Engineer: The surface this nanobody covers lies on a betaproteobacterial homolog of the co-chaperone HscB, spanning an acidic stretch near the N-terminus and neighboring helices with hydrophobic and lysine side chains.

The target: MEFFDIYEIEPSFSISESELKNKYLVLQKKYHPDRFAHSNIEQQKAALINSSLINDAYQVLKDDIKRAKYLLECNEIEITNHTNPEFLIKQMEYEEKIEDHRHDKSELISIQKELQEELEQYKVNLETDFNKKDFERASKQINEFIFIDKLHLKIKEKINQLD

The starting nanobody: QVQLVESGGALVQPGGSLRLSCAASGFTFGYGPMRWYRQAPGKEREWVAGMNILWDSTSYEDSVKGRFTISRDDARNTVYLQMNSLKPEDTAVYYCNVRRRRDYWGQGTQVTVSS

The two are predicted to dock like this:
Amino acid sequence: MEFFDIYEIEPSFSISESELKNKYLVLQKKYHPDRFAHSNIEQQKAALINSSLINDAYQVLKDDIKRAKYLLECNEIEITNHTNPEFLIKQMEYEEKIEDHRHDKSELISIQKELQEELEQYKVNLETDFNKKDFERASKQINEFIFIDKLHLKIKEKINQLD
Amino acid sequence: QVQLVESGGALVQPGGSLRLSCAASGFTFGYGPMRWYRQAPGKEREWVAGMNILWDSTSYEDSVKGRFTISRDDARNTVYLQMNSLKPEDTAVYYCNVRRRRDYWGQGTQVTVSS
Repeated sequence: MEFFDIYEIEPSFSISESELKNKYLVLQKKYHPDRFAHSNIEQQKAALINSSLINDAYQVLKDDIKRAKYLLECNEIEITNHTNPEFLIKQMEYEEKIEDHRHDKSELISIQKELQEELEQYKVNLETDFNKKDFERASKQINEFIFIDKLHLKIKEKINQLD
Repeated sequence: QVQLVESGGALVQPGGSLRLSCAASGFTFGYGPMRWYRQAPGKEREWVAGMNILWDSTSYEDSVKGRFTISRDDARNTVYLQMNSLKPEDTAVYYCNVRRRRDYWGQGTQVTVSS
């Protein structure tokens, strides 16, 4: 798994964010193109390539959803588009609840807390699925996780607009 | 297409030396990790040595540390494994490996250490 190898981190859904960030900062200082401004052309090209690899890997590994998708891709698993009917109902209920309370900051904060708890549960479930190498189940969970993450972002923005 | 070709395997006496080569073609390495593995008859493939240019790091399995040295030649797009003080236990097929979206392996080169 190339991105984990770049950072010398064991491939996993659960990784140390502080370890990843610290390693990113070390590599960025080492290969940032500005450090090679007075170097020959070949060294400047190498710095650009290495900086690009470091950044691409970081953007994928730092994000829980992107990291999960990357792990599935590396195991040759296609992410399913099938959605659990019970989840579709839950999706509609959340969207309606957020819209109905769009001017009620106290209620939006309560909904936000519910969504955060769901996100943490999806992370626990995905960690279990990846540890057991149950990639089919992980694939199904990731679609629901993506949706709940979008709702959490949406409600966060609505709360900020009321401030 | 990514291709890896190992060479340099031979029959040598205990205490002898060999240098293995892994020539890569079909891509420009992103300067990522490169590794050597070996597989003795009836055993699982085991990691031997690795190089990660990004960290200026090399690493070795304990049983070869101090005897084996990994190096590279960018002009030839080639990685080397210098093997010194060879022992009968080093007898194996040696493989080079790069990991990108998937693992790429060469065909292997046979090293035999025998009297």

Analyst: All structures here are modeled, so every effect on binding is a prediction rather than a measurement. Numbering is sequential along each chain, without an antibody scheme. Each mutant is built on and compared with the reference, the best design so far.

Engineer: Does D56L+R100T weaken or strengthen the association?

Analyst: It greatly weakens the predicted association. The binder's D56 in CDR2 and R100 in CDR3 form salt bridges with target K30 and E2, respectively. Neutral replacements can form neither, which may be why no reliable pose emerges.

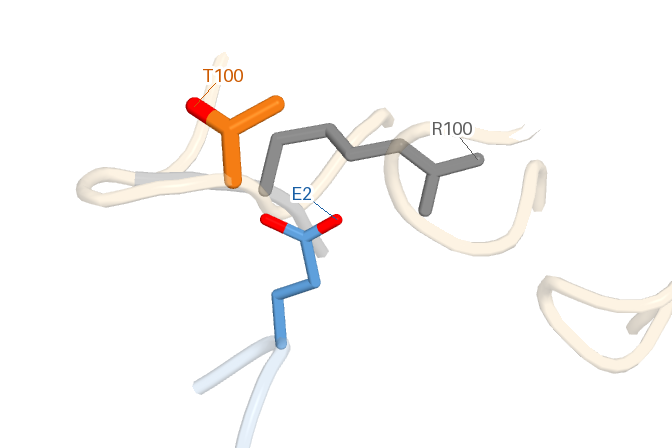
R100T beside target E2, with the old side chain gray, the new one orange and target residues blue. In every panel, a dashed line is a polar contact in that particular model; the text goes by what most predictions agree on, which may be fewer bonds.

Engineer: Does L54M+R99L hold onto the target as well as before?

Analyst: No, it is predicted to hold less well. Binder L54 nestles against target I6, Y31 and N50, while R99 pairs with target D5. Methionine is more flexible and leucine removes the charge, but the mutant's placement is uncertain and neither mutation can be singled out.

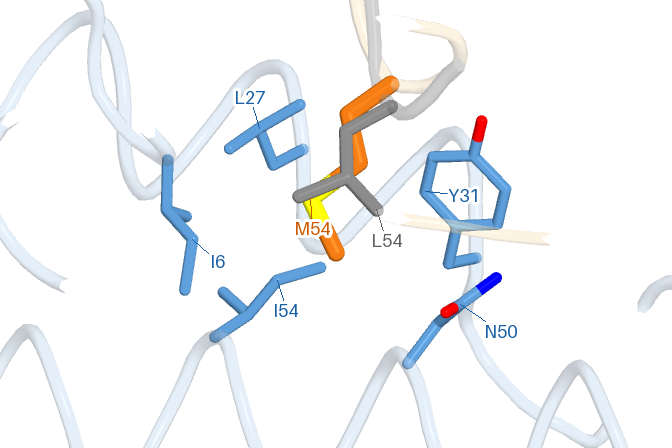
L54M among target I6, L27, Y31, N50 and I54.

Engineer: Is G30N+Y31N+W55V+D56E a gain or a loss?

Analyst: A large predicted loss, with no dependable pose. Binder W55 lies against target E8, K23, V26 and L27 and hydrogen-bonds to the I6 backbone, while binder Y31 rests on target I49. Shrinking both aromatics plausibly sacrifices packing, though the other mutations may contribute.

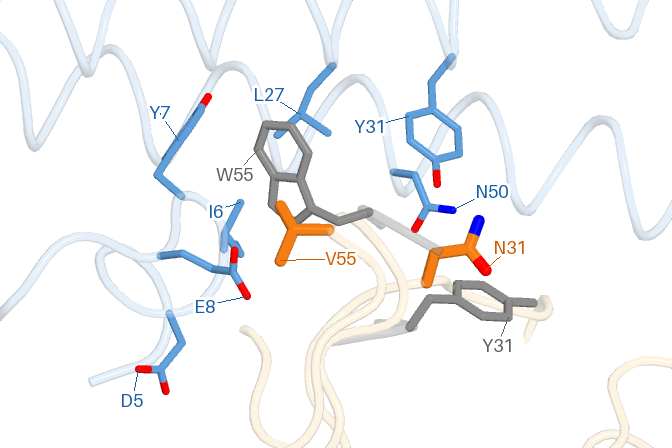
W55V and Y31N with target I6, E8, L27, Y31 and N50.

Engineer: Does I53R improve recognition of the target?

Analyst: Yes, predicted recognition improves, and this becomes the reference. Either residue at this CDR2 position makes a backbone hydrogen bond to target Y31. Binder T28 and Y31 gain packing against target I49 and Y31, while polar links to target D5, E8 and K30 drop away. The contacts don't clearly explain arginine's advantage.

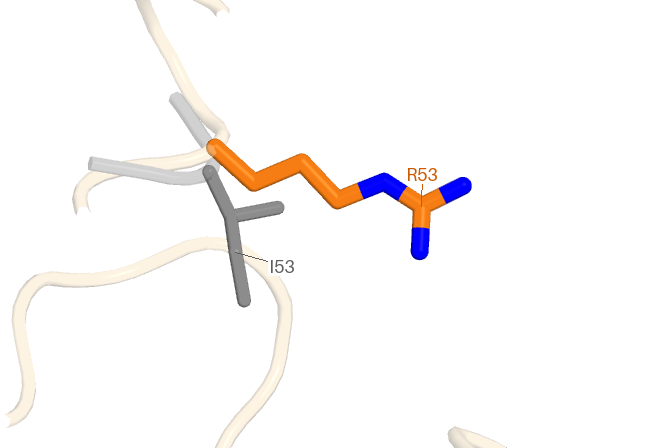
I53R, with no target residue near enough to draw.

Engineer: Which way does affinity move with G32A?

Analyst: Downward, in the prediction. This CDR1 glycine grazes target N50 and L53, whereas alanine finds no lasting partner. CDR3 gains salt bridges, but binder P33 and L54 lose their packing against target I6 and I54. The added methyl may shift how the surrounding loop sits.

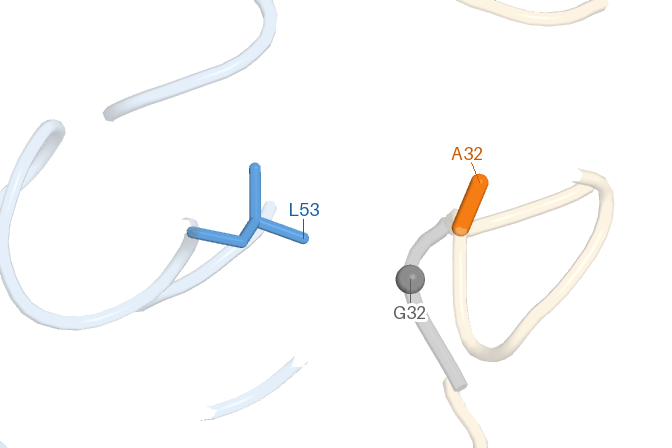
G32A beside target L53.

Engineer: If the reference acquires W55L+R100H, where does binding go?

Analyst: Sharply down, by prediction, and the complex is poorly defined. Leucine lacks binder W55's broad ring and hydrogen-bond donor. Histidine, shorter and mostly neutral, is unlikely to keep R100's salt bridge with target E2. Either could be responsible.

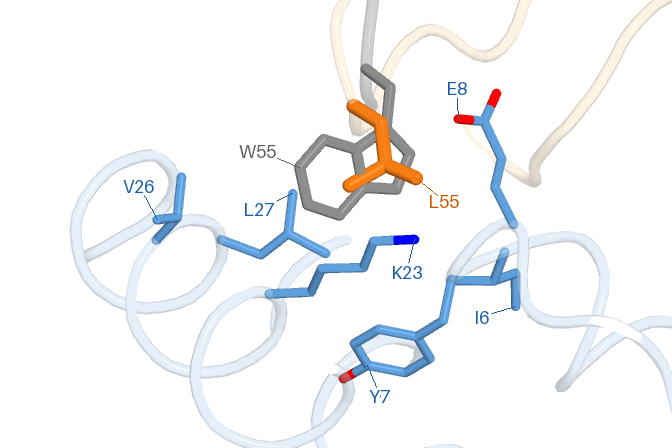
W55L amid target I6, E8, K23, V26 and L27.

Engineer: Does P33L+L54P+D56N+S57A weaken or strengthen the association?

Analyst: It weakens the modeled association, and the binder sits differently. Its residue 33 leaves target D5 and I6 for L88 and I89, and P54 makes no stable contact. Binder residues 56 and 57 abandon target K30 and E8 for the area around N81. Disrupting CDR2 probably releases the original site.

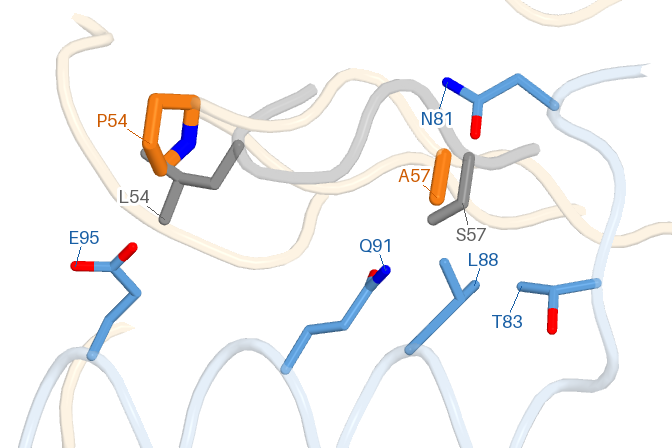
L54P and S57A near target N81, T83, L88 and Q91, with the old binder overlaid on the new pose.

Engineer: Does R35E+R99Y hold on as well as the reference?

Analyst: No, its predicted hold is far poorer, with no trustworthy pose. Binder R35 pairs with target D5, so glutamate there would probably be repelled. The mutant also removes the positive charge of R99, which lies against target M1 and E2.

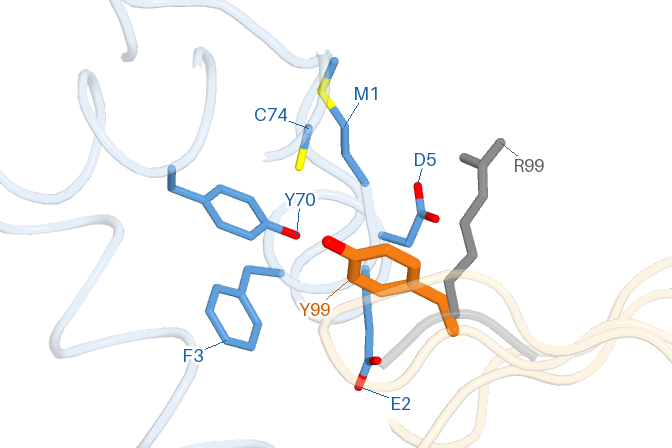
R99Y overlaid on the earlier pose, near target M1, E2, F3 and D5.

Engineer: Is G32Q+R53L+W55Y+R99K a gain or a loss?

Analyst: A heavy computed loss, and no clear arrangement emerges. The binder gives up the helpful R53, adds bulk near target N50 and L53, and shortens a side chain beside target E2. Tyrosine may also fail to reproduce W55's bond to the target backbone. These effects can't be separated.

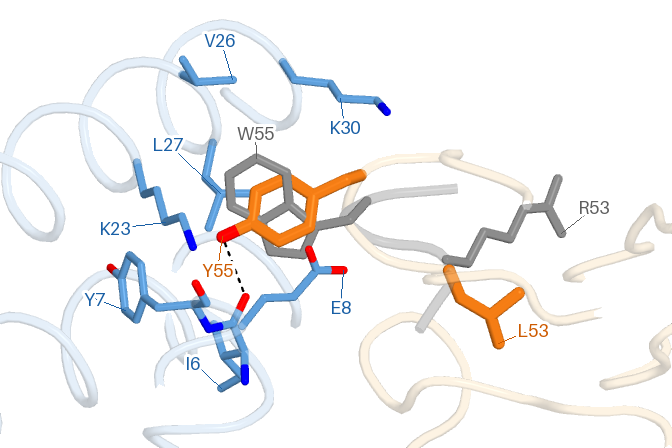
W55Y and R53L with target I6, E8, K23, V26, L27 and K30.

Engineer: Does F29R improve recognition?

Analyst: No, predicted recognition worsens. Binder F29 has no regular target partner, while arginine pairs with target E2 and touches F3 and L53. However, binder T28, Y31 and P33 all lose packing, so the new salt bridge seems to come at the expense of the rest of CDR1.

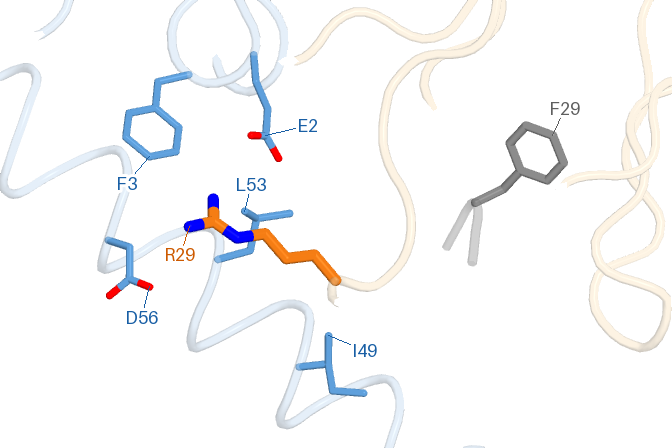
F29R near target E2, F3 and L53, with the old binder overlaid on the new pose.

Engineer: Which way does affinity move with R35K+D56E+S57N+R100D?

Analyst: Downward, as computed. The first three mutations preserve the links to target D5, K30 and E8. Binder D100, though, puts a negative charge beside target E2 in place of a salt bridge. That repulsion is a likely cause, alongside lost CDR1 packing against target I49 and I6.

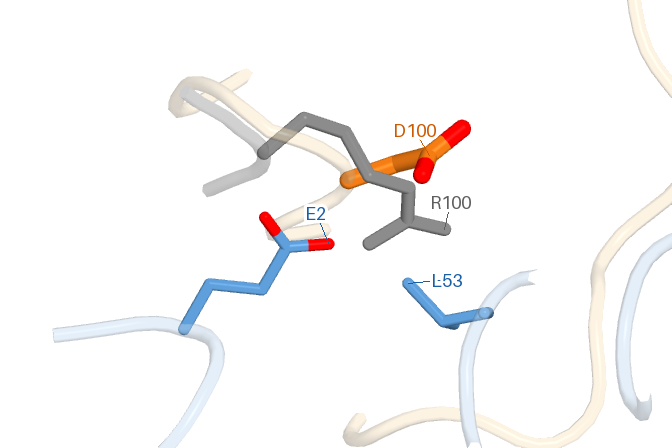
R100D beside target E2 and L53.

Engineer: Suppose the reference acquires R35Y+R100Y. Where does binding go?

Analyst: Upward, the prediction says, making this the new reference. Binder Y35 keeps target D5 through a hydrogen bond, and Y100 trades the E2 salt bridge for target I49 and L53, a hydrophobic patch that should suit a ring. Binder R101 also pairs with target D56, and T28 reaches target A46.

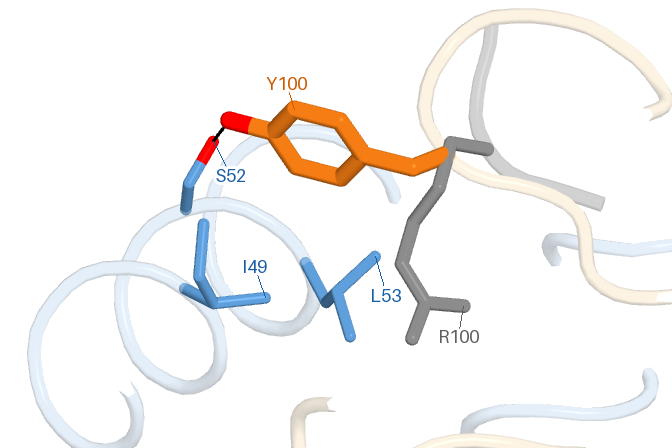
R100Y near target I49, S52 and L53, with the old binder overlaid on the new pose.

Engineer: Does D56W+Y100F weaken or strengthen the association?

Analyst: It is predicted to weaken it severely, leaving no credible pose. Phenylalanine keeps the ring that meets target I49 and L53, so suspicion falls on binder W56, which replaces the salt bridge to target K30 with bulk. The missing hydroxyl could still matter.

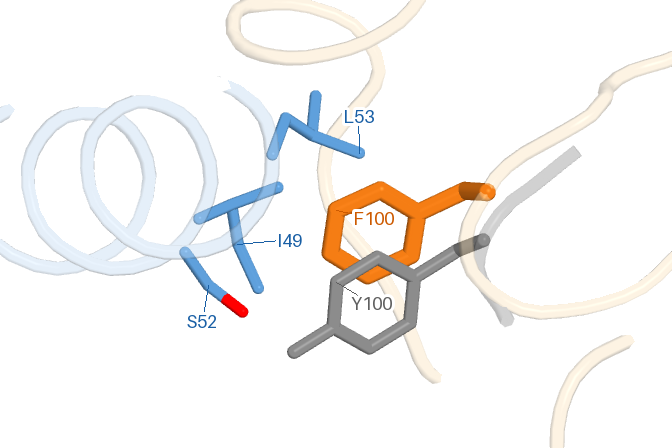
Y100F overlaid on the earlier pose, near target I49, S52 and L53.

Engineer: Does L54F+S57Y+R99F+R101K hold on as well?

Analyst: No, it is expected to hold far less well, and its position is unresolved. Binder L54 fits against target Y31 and I54, and S57 bonds to target E8, so rings may crowd both sites. CDR3 also loses the arginines contacting target E2, S52 and D56.

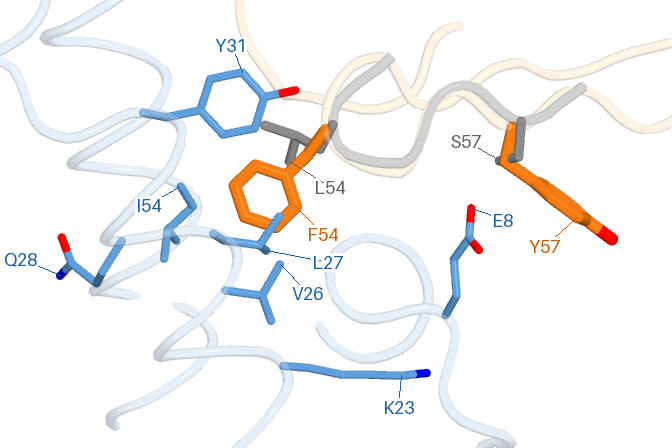
L54F and S57Y overlaid on the earlier pose, near target E8, L27, Y31 and I54.

Engineer: Is Y100R alone a gain or a loss?

Analyst: A predicted loss. Arginine recovers the salt bridge to target E2 but leaves I49 and L53, while binder R101 switches from target D56 to E73 and R99 pairs with target D5. This reversal isolates position 100: in this background, tyrosine's packing apparently outweighs the extra charge pairing.

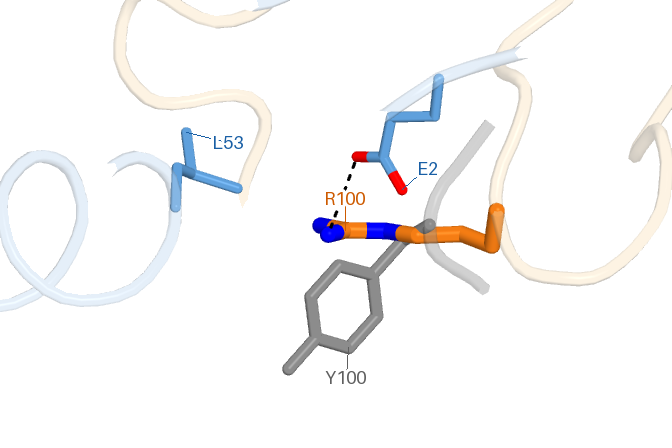
Y100R near target E2 and L53, with the old binder overlaid on the new pose.

Engineer: Does Y31D+G32L+L54P+Y100H improve recognition?

Analyst: No, modeled recognition is much worse, without a settled pose. Binder Y31 and L54 both lean on target Y31, and Y100 covers target I49 and L53. Replacing them together probably strips away hydrophobic contact, and proline may distort the CDR2 backbone.

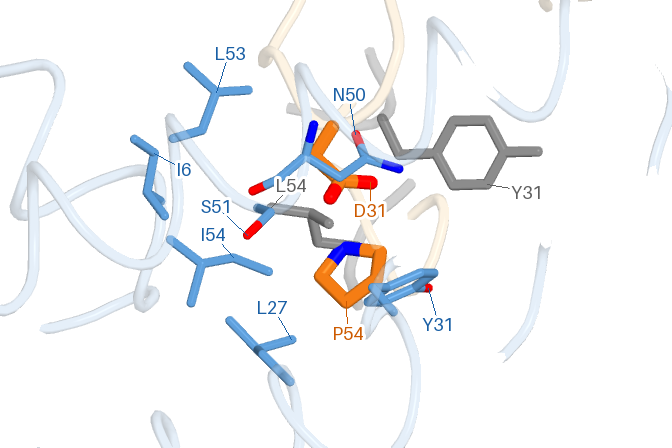
L54P and Y31D overlaid on the earlier pose, near target Y31, N50, L53 and I54.

Engineer: Which way does affinity move with T28L+Y35T?

Analyst: Steeply downward, by prediction. Binder T28 rests against target K45 and A46, where leucine may fit poorly, and threonine at 35 is probably too short to reach target D5. With no reliable structure, both explanations remain tentative.

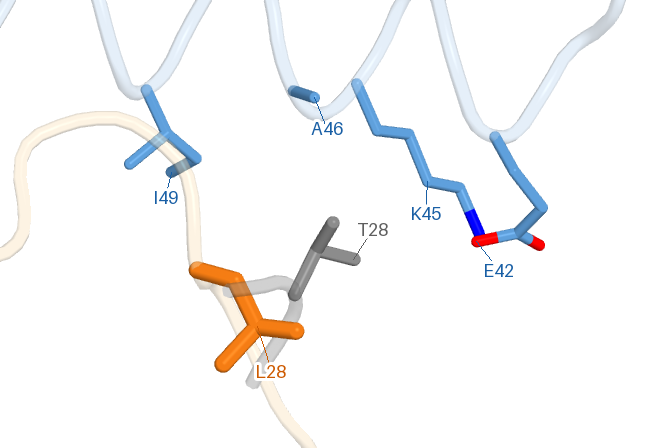
T28L overlaid on the earlier pose, near target E42, K45, A46 and I49.

Engineer: If the reference acquires F29R+G32A+P33L+Y100R, where does binding go?

Analyst: Upward, in the prediction, and this becomes the reference. Binder A32 now meets target I6, and L33 adds target E2 to proline's contacts with D5 and I6. Binder R100 leaves the hydrophobic patch to pair with E2, R101 gains target E2 and F3, and R29 only brushes target I49 and L53. Binder T28 and Y31 lose contacts.

F29R, G32A and Y100R each lose alone, and P33L appears earlier in a losing combination. Together they seem to shift the grip toward the target's N-terminus, but no single mutation can take the credit.

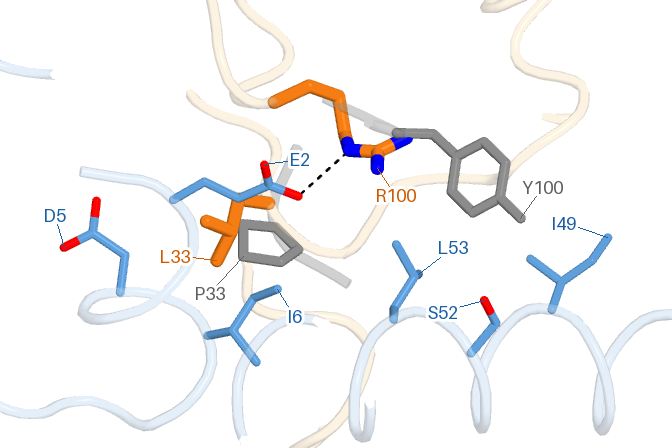
P33L and Y100R with target E2, D5, I6, I49 and L53.

Engineer: Which design is best overall?

Analyst: That one, with a confidently modeled interface and far better predicted binding than the start. It carries F29R+G32A+P33L+R35Y+I53R, with position 100 back to arginine.

Its sequence: QVQLVESGGALVQPGGSLRLSCAASGFTRGYALMYWYRQAPGKEREWVAGMNRLWDSTSYEDSVKGRFTISRDDARNTVYLQMNSLKPEDTAVYYCNVRRRRDYWGQGTQVTVSS

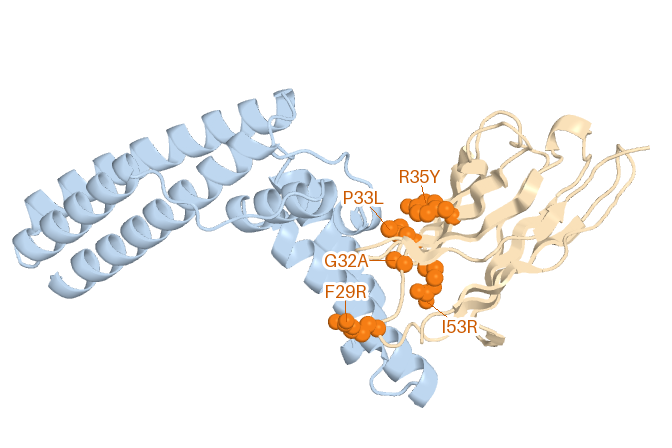
The final complex, with the target pale blue, the binder pale orange and side chains that differ from the start as orange spheres.

Engineer: What does this target want from a binder?

Analyst: The predictions favor an intact CDR2: L54 against target Y31 and I54, W55 across target K23, V26 and L27, an acid at 56 for target K30, and small polar residues at 52 and 57 for target E8. Arginine is preferred to isoleucine at 53.

They also favor covering target E2, F3, D5 and I6 with the binder's aliphatic A32 and L33 and its CDR3 arginines. Binder position 100 depends on context, taking tyrosine for target I49 and L53 or arginine for E2 once CDR1 is remodeled.

They disfavor combinations that put acids near target E2 or D5, shrink binder W55, remove the charge at 56, or place proline or a ring at 54. An added salt bridge is no assurance of better predicted binding when packing is lost elsewhere.